# Shaping a helical minibinder against a bacterial tyrosine phosphatase

The target was a bacterial protein-tyrosine phosphatase, a member of the enzyme family that removes phosphate from tyrosine side chains.

Target sequence: MAVTRVCFVCLGNICRSPTAEGVFRHLVEEAGLSGAFEIDSAGTAAYHAGESPDRRSAATARRRGVPLGGRARQFVREDFGRFDHVLAMDRANLEALRRLAPSEKARAKVRLLRDHDPRAPAEAEVPDPYYGGPDGFDDVFDICMAACRGLLDELRGR

The site consisted mostly of loops rich in aromatic residues, with a helix along one side. Facing it was a 65-residue minibinder that met the target through its second and third helices.

Starting binder sequence: SEEERRRAEFERLRRETLELIEEHRFQEAHKVFQRLLLFAEEEDEYREAVRLYEEMRRAFDEANA

Predicted complex (target, then binder):
Amino acid sequence: MAVTRVCFVCLGNICRSPTAEGVFRHLVEEAGLSGAFEIDSAGTAAYHAGESPDRRSAATARRRGVPLGGRARQFVREDFGRFDHVLAMDRANLEALRRLAPSEKARAKVRLLRDHDPRAPAEAEVPDPYYGGPDGFDDVFDICMAACRGLLDELRGR
Amino acid sequence: SEEERRRAEFERLRRETLELIEEHRFQEAHKVFQRLLLFAEEEDEYREAVRLYEEMRRAFDEANA
Repeated sequence: MAVTRVCFVCLGNICRSPTAEGVFRHLVEEAGLSGAFEIDSAGTAAYHAGESPDRRSAATARRRGVPLGGRARQFVREDFGRFDHVLAMDRANLEALRRLAPSEKARAKVRLLRDHDPRAPAEAEVPDPYYGGPDGFDDVFDICMAACRGLLDELRGR
Repeated sequence: SEEERRRAEFERLRRETLELIEEHRFQEAHKVFQRLLLFAEEEDEYREAVRLYEEMRRAFDEANA
């Protein structure tokens, strides 16, 4: 049995990527596929390392039945050997990861998360909710849910 | 050269981000900042971008305190 290893990456690893991780884990569990996936998240920067998910992101996800967990960490070069898919939240995350990648093979693992949402426009991003109004966290959750459903469908062969 | 144009664009976007932060236009500042990150290729440029991110967050939090 092959395990598919997925890492979600944003800038700080406290809002967007923990939400995507939690949502994808939830969907995998609902599908009865927990043994087929390893799921993690990380940030392109380390300045939130050790912090729990942003309180507002966690509260939004909990209301939707998806608890968030883990602690922020920086995505490092060695992570390219650990993961099969590296999902960037936005273009800046994508480019940072591609610069970090040690080879073309590693760079090929990096895609925008929303590229997996069949209803999203090309190169759509998951916006950073930090500076937005209160709806921003709900919007991120909805975006992550749609994109992660598409990702799961793709990875399970559907 | 292409490298000189890249560095010039990085600096232009850095200044624009700072101006928007000072004007408390934080959503706009964040959008320009995301573009700035696309032009950060050198380690010192990335560190400068990180410092700018922290300043933007601090200024936003102070404005909403």

Every complex described here was modeled, and every binding outcome is a prediction rather than a measurement. Each mutant was built on the current lead, the best design up to that point, and compared with it. All substitutions were in the binder.

The target's loops presented Leu11, the neighbors Tyr47 and His48, and a stretch containing Asp128, Tyr130 and Tyr131. Off to the side lay its Asp90 and the helix bearing Arg91, Ala92, Glu95 and Arg99.

## Around the target's Tyr47

The first mutant, V50P, replaced a valine in the binder's third helix that rested against the target's Tyr47. It came out ahead in the prediction and became the current lead. Pro50 kept the Tyr47 contact, and the binder's Arg57 now also lay against the target's His48. Proline often strains a helix, but its compact ring packs well on aromatic faces, and it may have seated this helix a little differently.

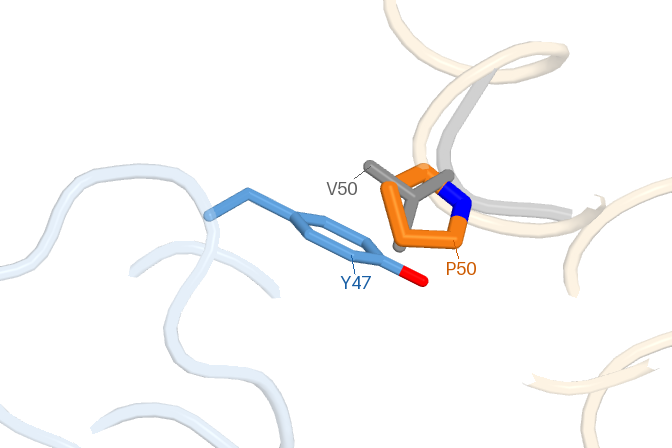
V50P beside the target's Tyr47, with the old binder laid onto the new pose, the old side chain in gray, the new one in orange and target residues in blue. Throughout, dashed lines are the polar contacts of just the one model drawn; some don't hold up in repeat predictions, and the text doesn't count them.

Y53F removed the hydroxyl from the binder's Tyr53, which touched the target's Leu11, Tyr47 and His48 and hydrogen-bonded to that histidine. The substitution was expected to hurt badly, and the model could no longer place the binder with confidence. Phenylalanine keeps the ring but is shorter and has no polar group, so either reach or polarity may have mattered here.

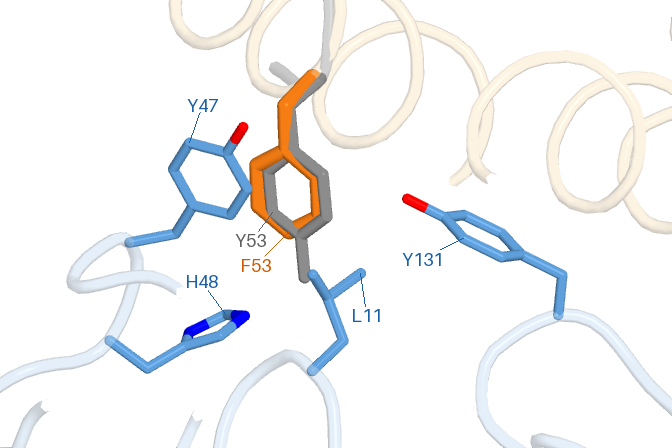
Y53F with the target's Leu11, Tyr47, His48 and Tyr131.

F33L changed a phenylalanine in the binder's second helix that also leaned on the target's Tyr47. This mutant fell far behind in the prediction, with no reliable binding arrangement. Leucine is hydrophobic too, but it lacks the broad, flat face that probably fitted against the tyrosine or supported the binder's own helices.

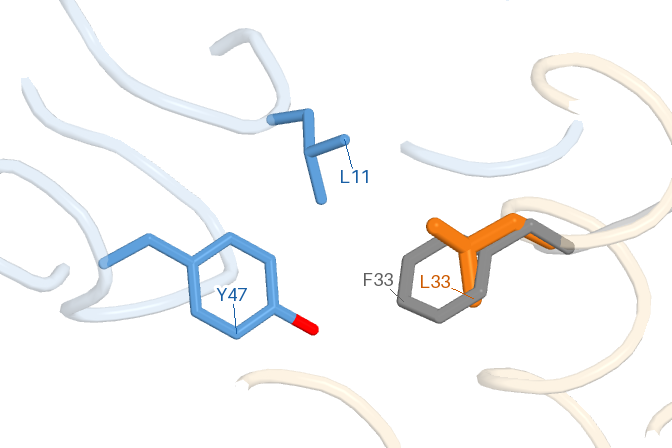
F33L near the target's Leu11 and Tyr47.

Q27D+Y53I altered two parts of the interface. The binder's Gln27 lay against the target's Tyr131 and Gly132, while its Tyr53 met Leu11, Tyr47 and His48. Together the substitutions were expected to hurt severely, and the docking became uncertain. Losing the large ring at position 53 was a plausible cause, given Y53F, but the new negative charge at position 27 could have contributed.

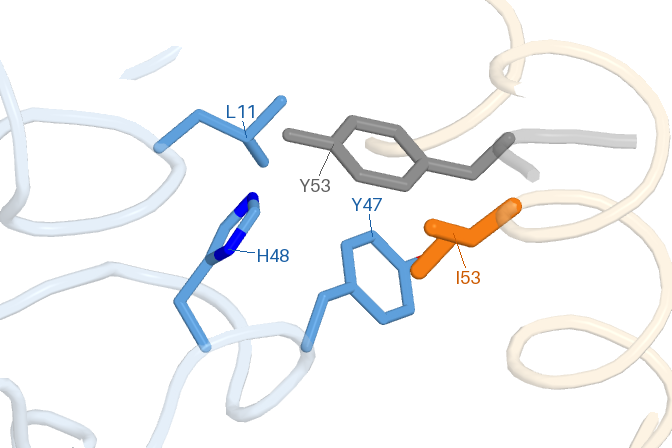
Y53I with the target's Leu11, Tyr47 and His48.

## The Asp128 to Tyr131 loop

In H30Y+D61H, both of the original binder residues made hydrogen bonds. His30 bonded to the target's Asp128 and packed against it and Tyr131, while Asp61 bonded to the target's Tyr130. The pair came out ahead in the prediction and was carried forward.

Tyr30 preserved the histidine's contacts and reached the target's Leu11 as well. His61 kept the bond to Tyr130, although the binder's Arg57 lost a hydrogen bond to the target's His48. Extra packing at position 30 or the removal of a charge at position 61 might explain the gain, but the two could not be separated.

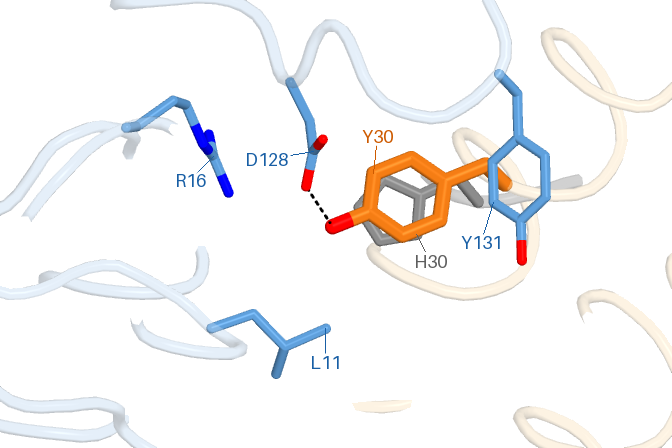
H30Y among the target's Leu11, Arg16, Asp128 and Tyr131.

## The third helix and its aromatic partners

Y53F was then tried on this new lead, where the binder's Tyr53 still touched the target's Leu11 and Tyr47 and hydrogen-bonded to His48. Once more it finished far behind in the prediction, without a dependable pose. The changes at positions 30 and 61 had apparently not made phenylalanine an adequate substitute.

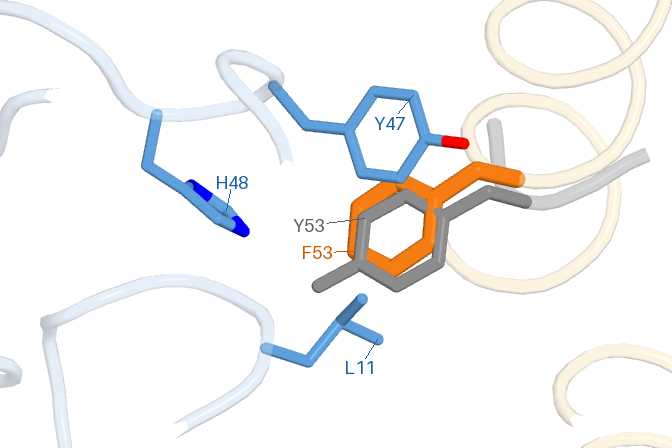
Y53F next to the target's Leu11, Tyr47 and His48.

E43P replaced a glutamate near the start of the binder's third helix that had no lasting contact with the target. The prediction came out about level, so the current lead stayed. Pro43 also remained clear of the target, and the first turn of a helix usually tolerates proline.

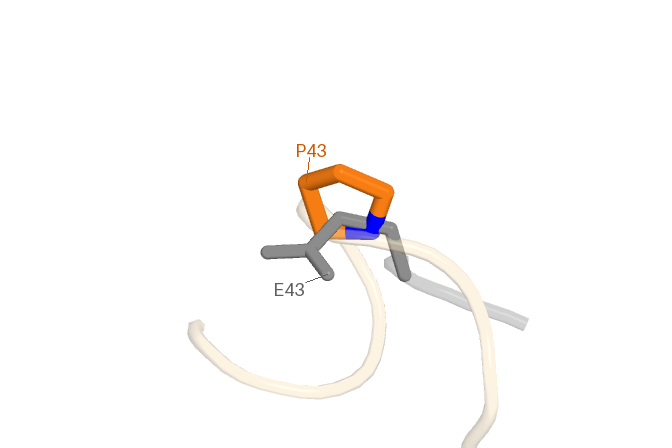
E43P, with no target residue near enough to be drawn.

P50M put a long, flexible side chain where the binder's proline sat against the target's Tyr47. It was expected to hurt a great deal. Met50 touched the target's Leu11 instead, and contacts shifted across the interface. The binder's Leu37, Leu38 and Glu54 picked up the target's Ala92, Arg91 and Tyr47, respectively. Meanwhile, the binder's Tyr30 left Leu11, its Tyr53 stopped packing against His48, and its Arg57 lost the hydrogen bond to Tyr130. Methionine was probably too long for a spot that had accommodated valine and proline.

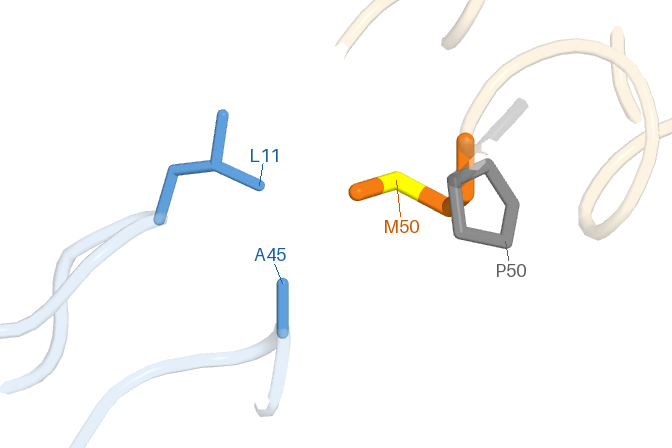
P50M with the target's Leu11 and Ala45, the old binder laid onto the new pose.

Y53F+R57F changed residues one helical turn apart. The binder's Tyr53 had its usual partners, the target's Leu11, Tyr47 and His48. Its Arg57 lay along the target's His48 and Tyr130, with a hydrogen bond to Tyr130 and a backbone hydrogen bond involving Tyr131. The mutant landed far behind in the prediction and had no trustworthy pose. Since Y53F had done the same alone, this said little about Phe57.

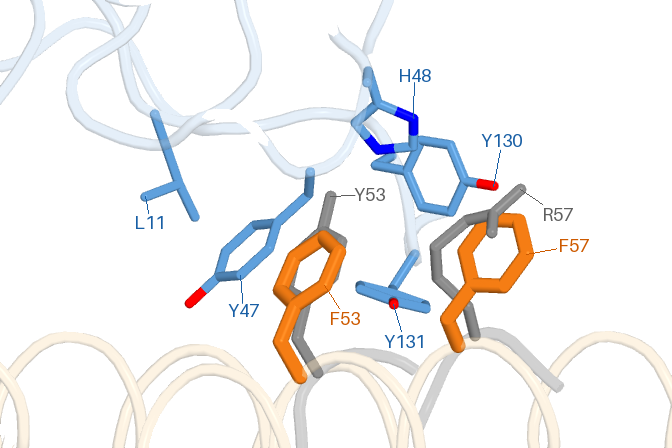
Y53F+R57F with the target's Leu11, Tyr47, His48, Tyr130 and Tyr131.

M56L exchanged one hydrophobic residue for another where the binder's Met56 pressed on the target's Tyr131. The swap was expected to hurt substantially. Leu56 still touched Tyr131, but the binder's Tyr53 lost the target's Leu11. The binder's Arg57 also gave up its hydrogen bond to Tyr130 and formed a salt bridge with the target's Glu51. Branched leucine may have fitted less easily than slender methionine, nudging its neighbors out of position.

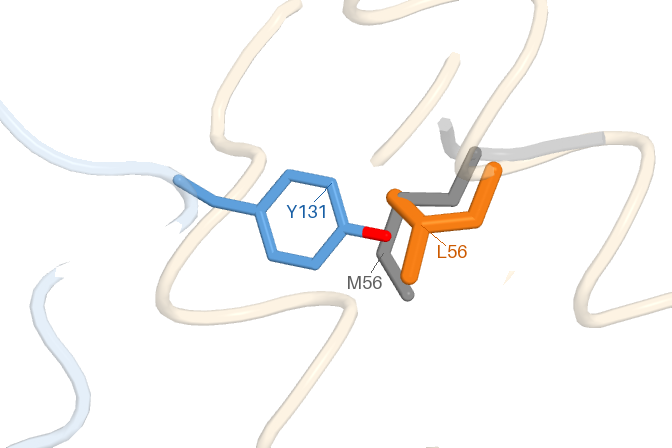
M56L against the target's Tyr131.

Y53F+M56L combined the changes at the binder's Tyr53, which met the target's Leu11, Tyr47 and His48, and Met56, which met Tyr131. It trailed far behind in the prediction, and its placement on the target was unresolved. Each substitution had been damaging alone, and there was no sign that either compensated for the other.

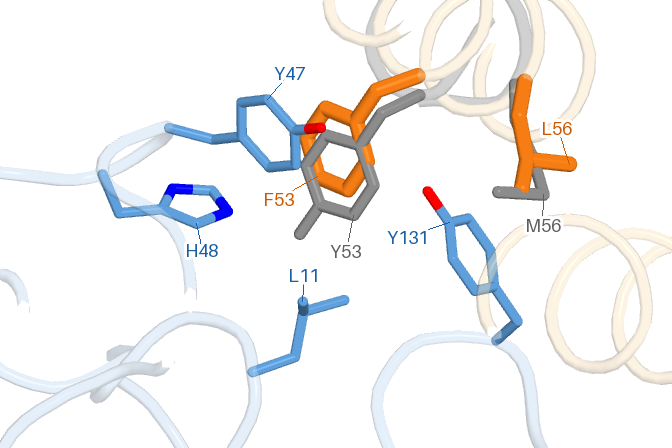
Y53F+M56L with the target's Leu11, Tyr47, His48 and Tyr131.

## Along the second helix

Y30N+R57F shrank the binder's Tyr30, which touched the target's Leu11 and Tyr131 and hydrogen-bonded to Asp128. It also replaced the binder's Arg57, with its packing on the target's His48 and Tyr130 and its hydrogen bonds to the Tyr130–Tyr131 stretch. This mutant came out ahead in the prediction and took over as the current lead.

Asn30 let go of Leu11 but kept the Asp128 bond and the Tyr131 contact. Phe57 packed against His48 and Tyr130 without hydrogen bonds. Elsewhere, the binder's Leu37 and His61 gained packing on the target's Ala92 and Tyr130, respectively, and its Gln34 lost a hydrogen bond to Asp90. A small donor seemed sufficient at position 30, and a ring may have suited the aromatic surroundings of position 57, though neither substitution could be credited alone.

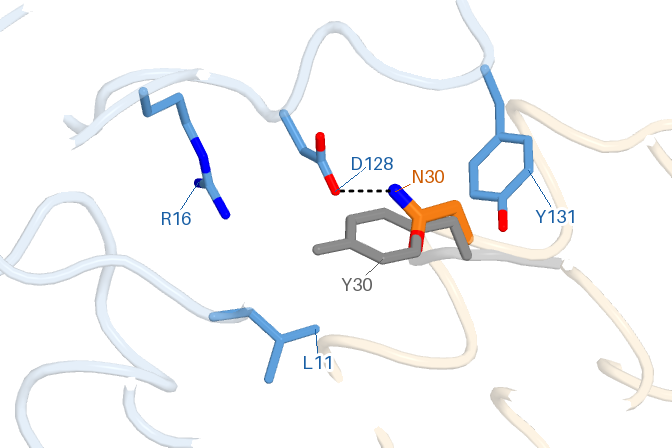
Y30N among the target's Leu11, Arg16, Asp128 and Tyr131.

Q34S shortened the binder's Gln34, which by then only grazed the target's Asp90, Ala92 and Asp128. It was expected to help, and it was kept. Ser34 just brushed Asp90 and Ala92, so the contacts offered no clear explanation. Perhaps a long polar side chain without a steady partner had been a burden.

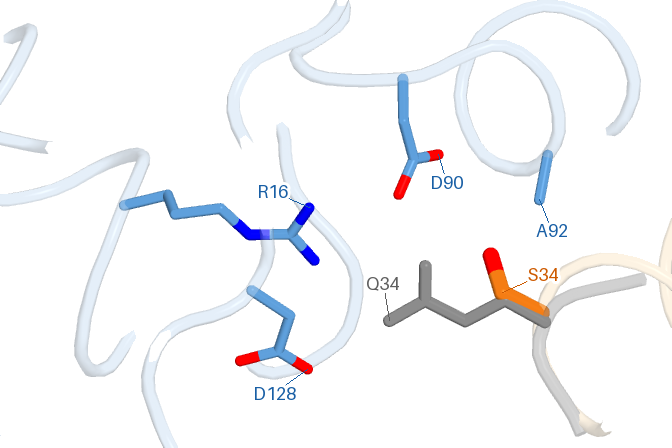
Q34S near the target's Arg16, Asp90, Ala92 and Asp128.

F26Y added a hydroxyl to the binder's Phe26, whose ring lay against the target's Tyr131. It was expected neither to help nor to hurt appreciably, and phenylalanine was retained. Tyr26 made the same contact, suggesting that the ring did the work and the hydroxyl added little.

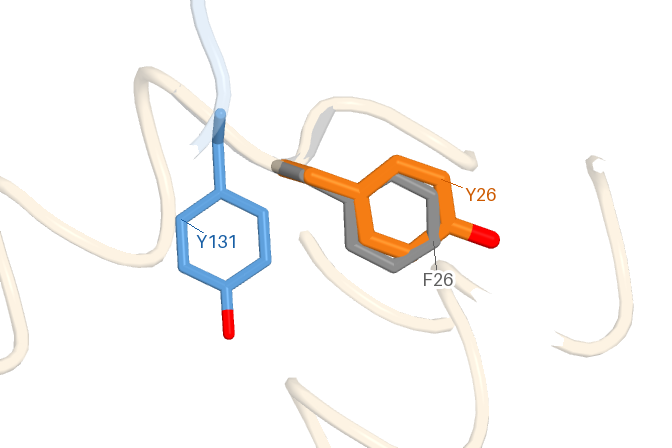
F26Y beside the target's Tyr131.

L38F enlarged the binder's Leu38, which nestled against Arg91, Ala92 and Glu95 on the target's helix. The mutant came out far behind in the prediction. Phe38 kept Glu95 and made a backbone hydrogen bond involving the target's Arg99, but lost Arg91 and Ala92. The rigid ring was probably too bulky for the surface that leucine had fitted.

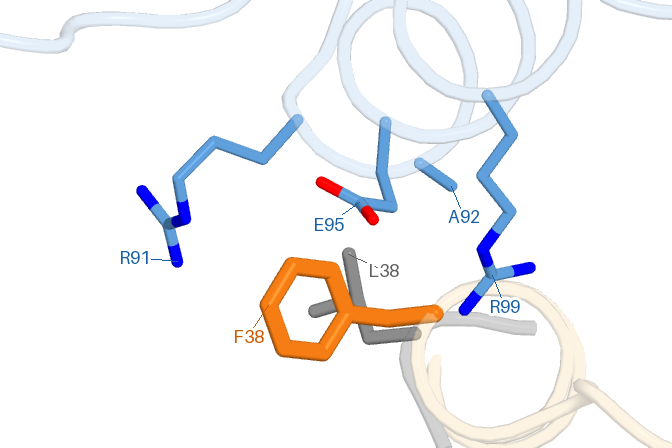
L38F with the target's Arg91, Ala92, Glu95 and Arg99.

## His48 and the neighboring loops

H24G+Y53W paired a change at the binder's His24, a loop residue with no persistent target contact, with one at Tyr53, which packed on the target's Leu11 and Tyr47 and hydrogen-bonded to His48. The combination came out ahead in the prediction and became the current lead.

Gly24 likewise stayed off the target. Trp53 lay against Tyr47 and His48, with neither the Leu11 contact nor the hydrogen bond, so that bond was not indispensable. Tryptophan's broader ring may have supplied the reach that phenylalanine and isoleucine lacked. Glycine could also have eased the binder's loop, so the gain belonged to the pair.

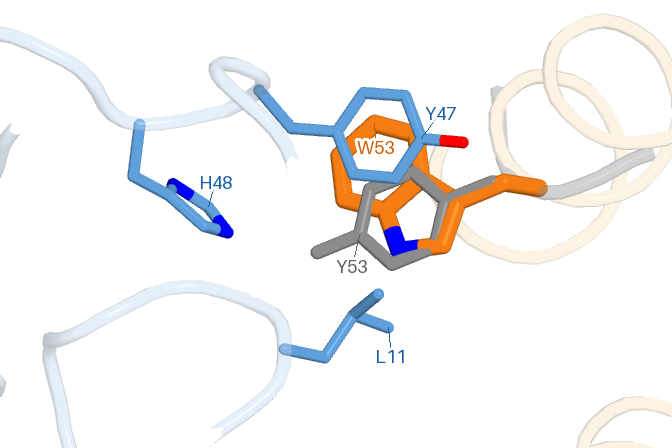
Y53W with the target's Leu11, Tyr47 and His48.

N30I+P50V replaced the binder's Asn30, which hydrogen-bonded to the target's Asp128 and touched Tyr131, and restored valine in place of Pro50 against the target's Tyr47. These changes were expected to hurt heavily, and no convincing pose emerged. Histidine, tyrosine and asparagine had all bonded to Asp128, which isoleucine's side chain cannot do. That was a likely cause, but reversing the favorable V50P probably cost something too.

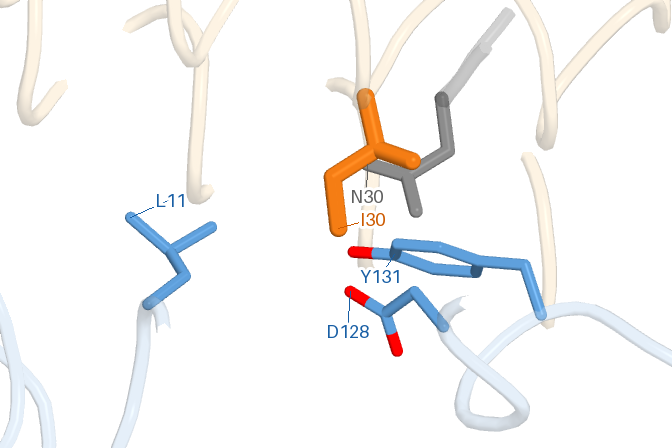
N30I near the target's Leu11, Asp128 and Tyr131.

F57W widened the ring at the binder's Phe57, which packed against the target's His48 and Tyr130. It came out behind in the prediction and was not kept. Trp57 touched Tyr130 and hydrogen-bonded to it, but lost His48. Contact with both target rings appeared to be worth more than the added bond.

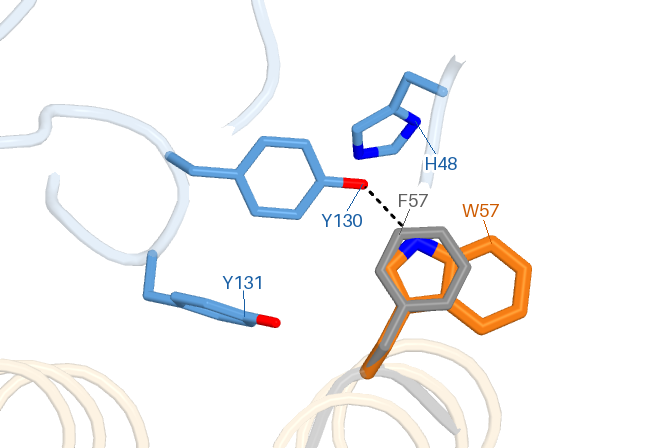
F57W with the target's His48, Tyr130 and Tyr131.

## What this target wants from a binder

The best design was the lead produced by H24G+Y53W. Relative to the start it carried H24G+H30N+Q34S+V50P+Y53W+R57F+D61H, and it came out far ahead in the prediction, with a confidently modeled interface.

Final binder sequence: SEEERRRAEFERLRRETLELIEEGRFQEANKVFSRLLLFAEEEDEYREAPRLWEEMFRAFHEANA

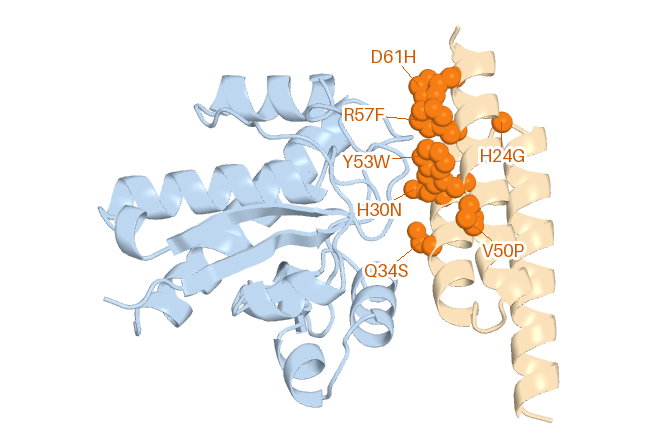
The whole final complex, with the target in pale blue, the binder in pale orange and the side chains that differ from the start as orange spheres.

The predictions favored close packing around the target's aromatic loop residues. At the target's Tyr47 and His48, that meant a compact proline at binder position 50 and a large aromatic at 53, either tyrosine or, in the best design, tryptophan. They also favored keeping the binder's Phe33, with Phe57 spanning the target's His48 and Tyr130. Around the target's Tyr130 and Tyr131, the favored binder had phenylalanine or tyrosine at 26, flexible Met56, Phe60, and His61 hydrogen-bonding to Tyr130.

Facing the target's Asp128, the predictions favored a hydrogen-bond donor at binder position 30, and asparagine was large enough. Toward the target's helix, they preferred a small serine at 34 and leucine at 38. The binder's Leu37 rested on the target's Ala92 and its Tyr46 bonded to Arg99, though neither was varied.

The substitutions to avoid, by these predictions, were smaller, purely hydrophobic side chains at binder position 53, leucine at 33 or 56, and extra bulk at 38, 50 or 57. Isoleucine at 30 and aspartate at 27 remained suspect, having appeared only alongside other unfavorable changes.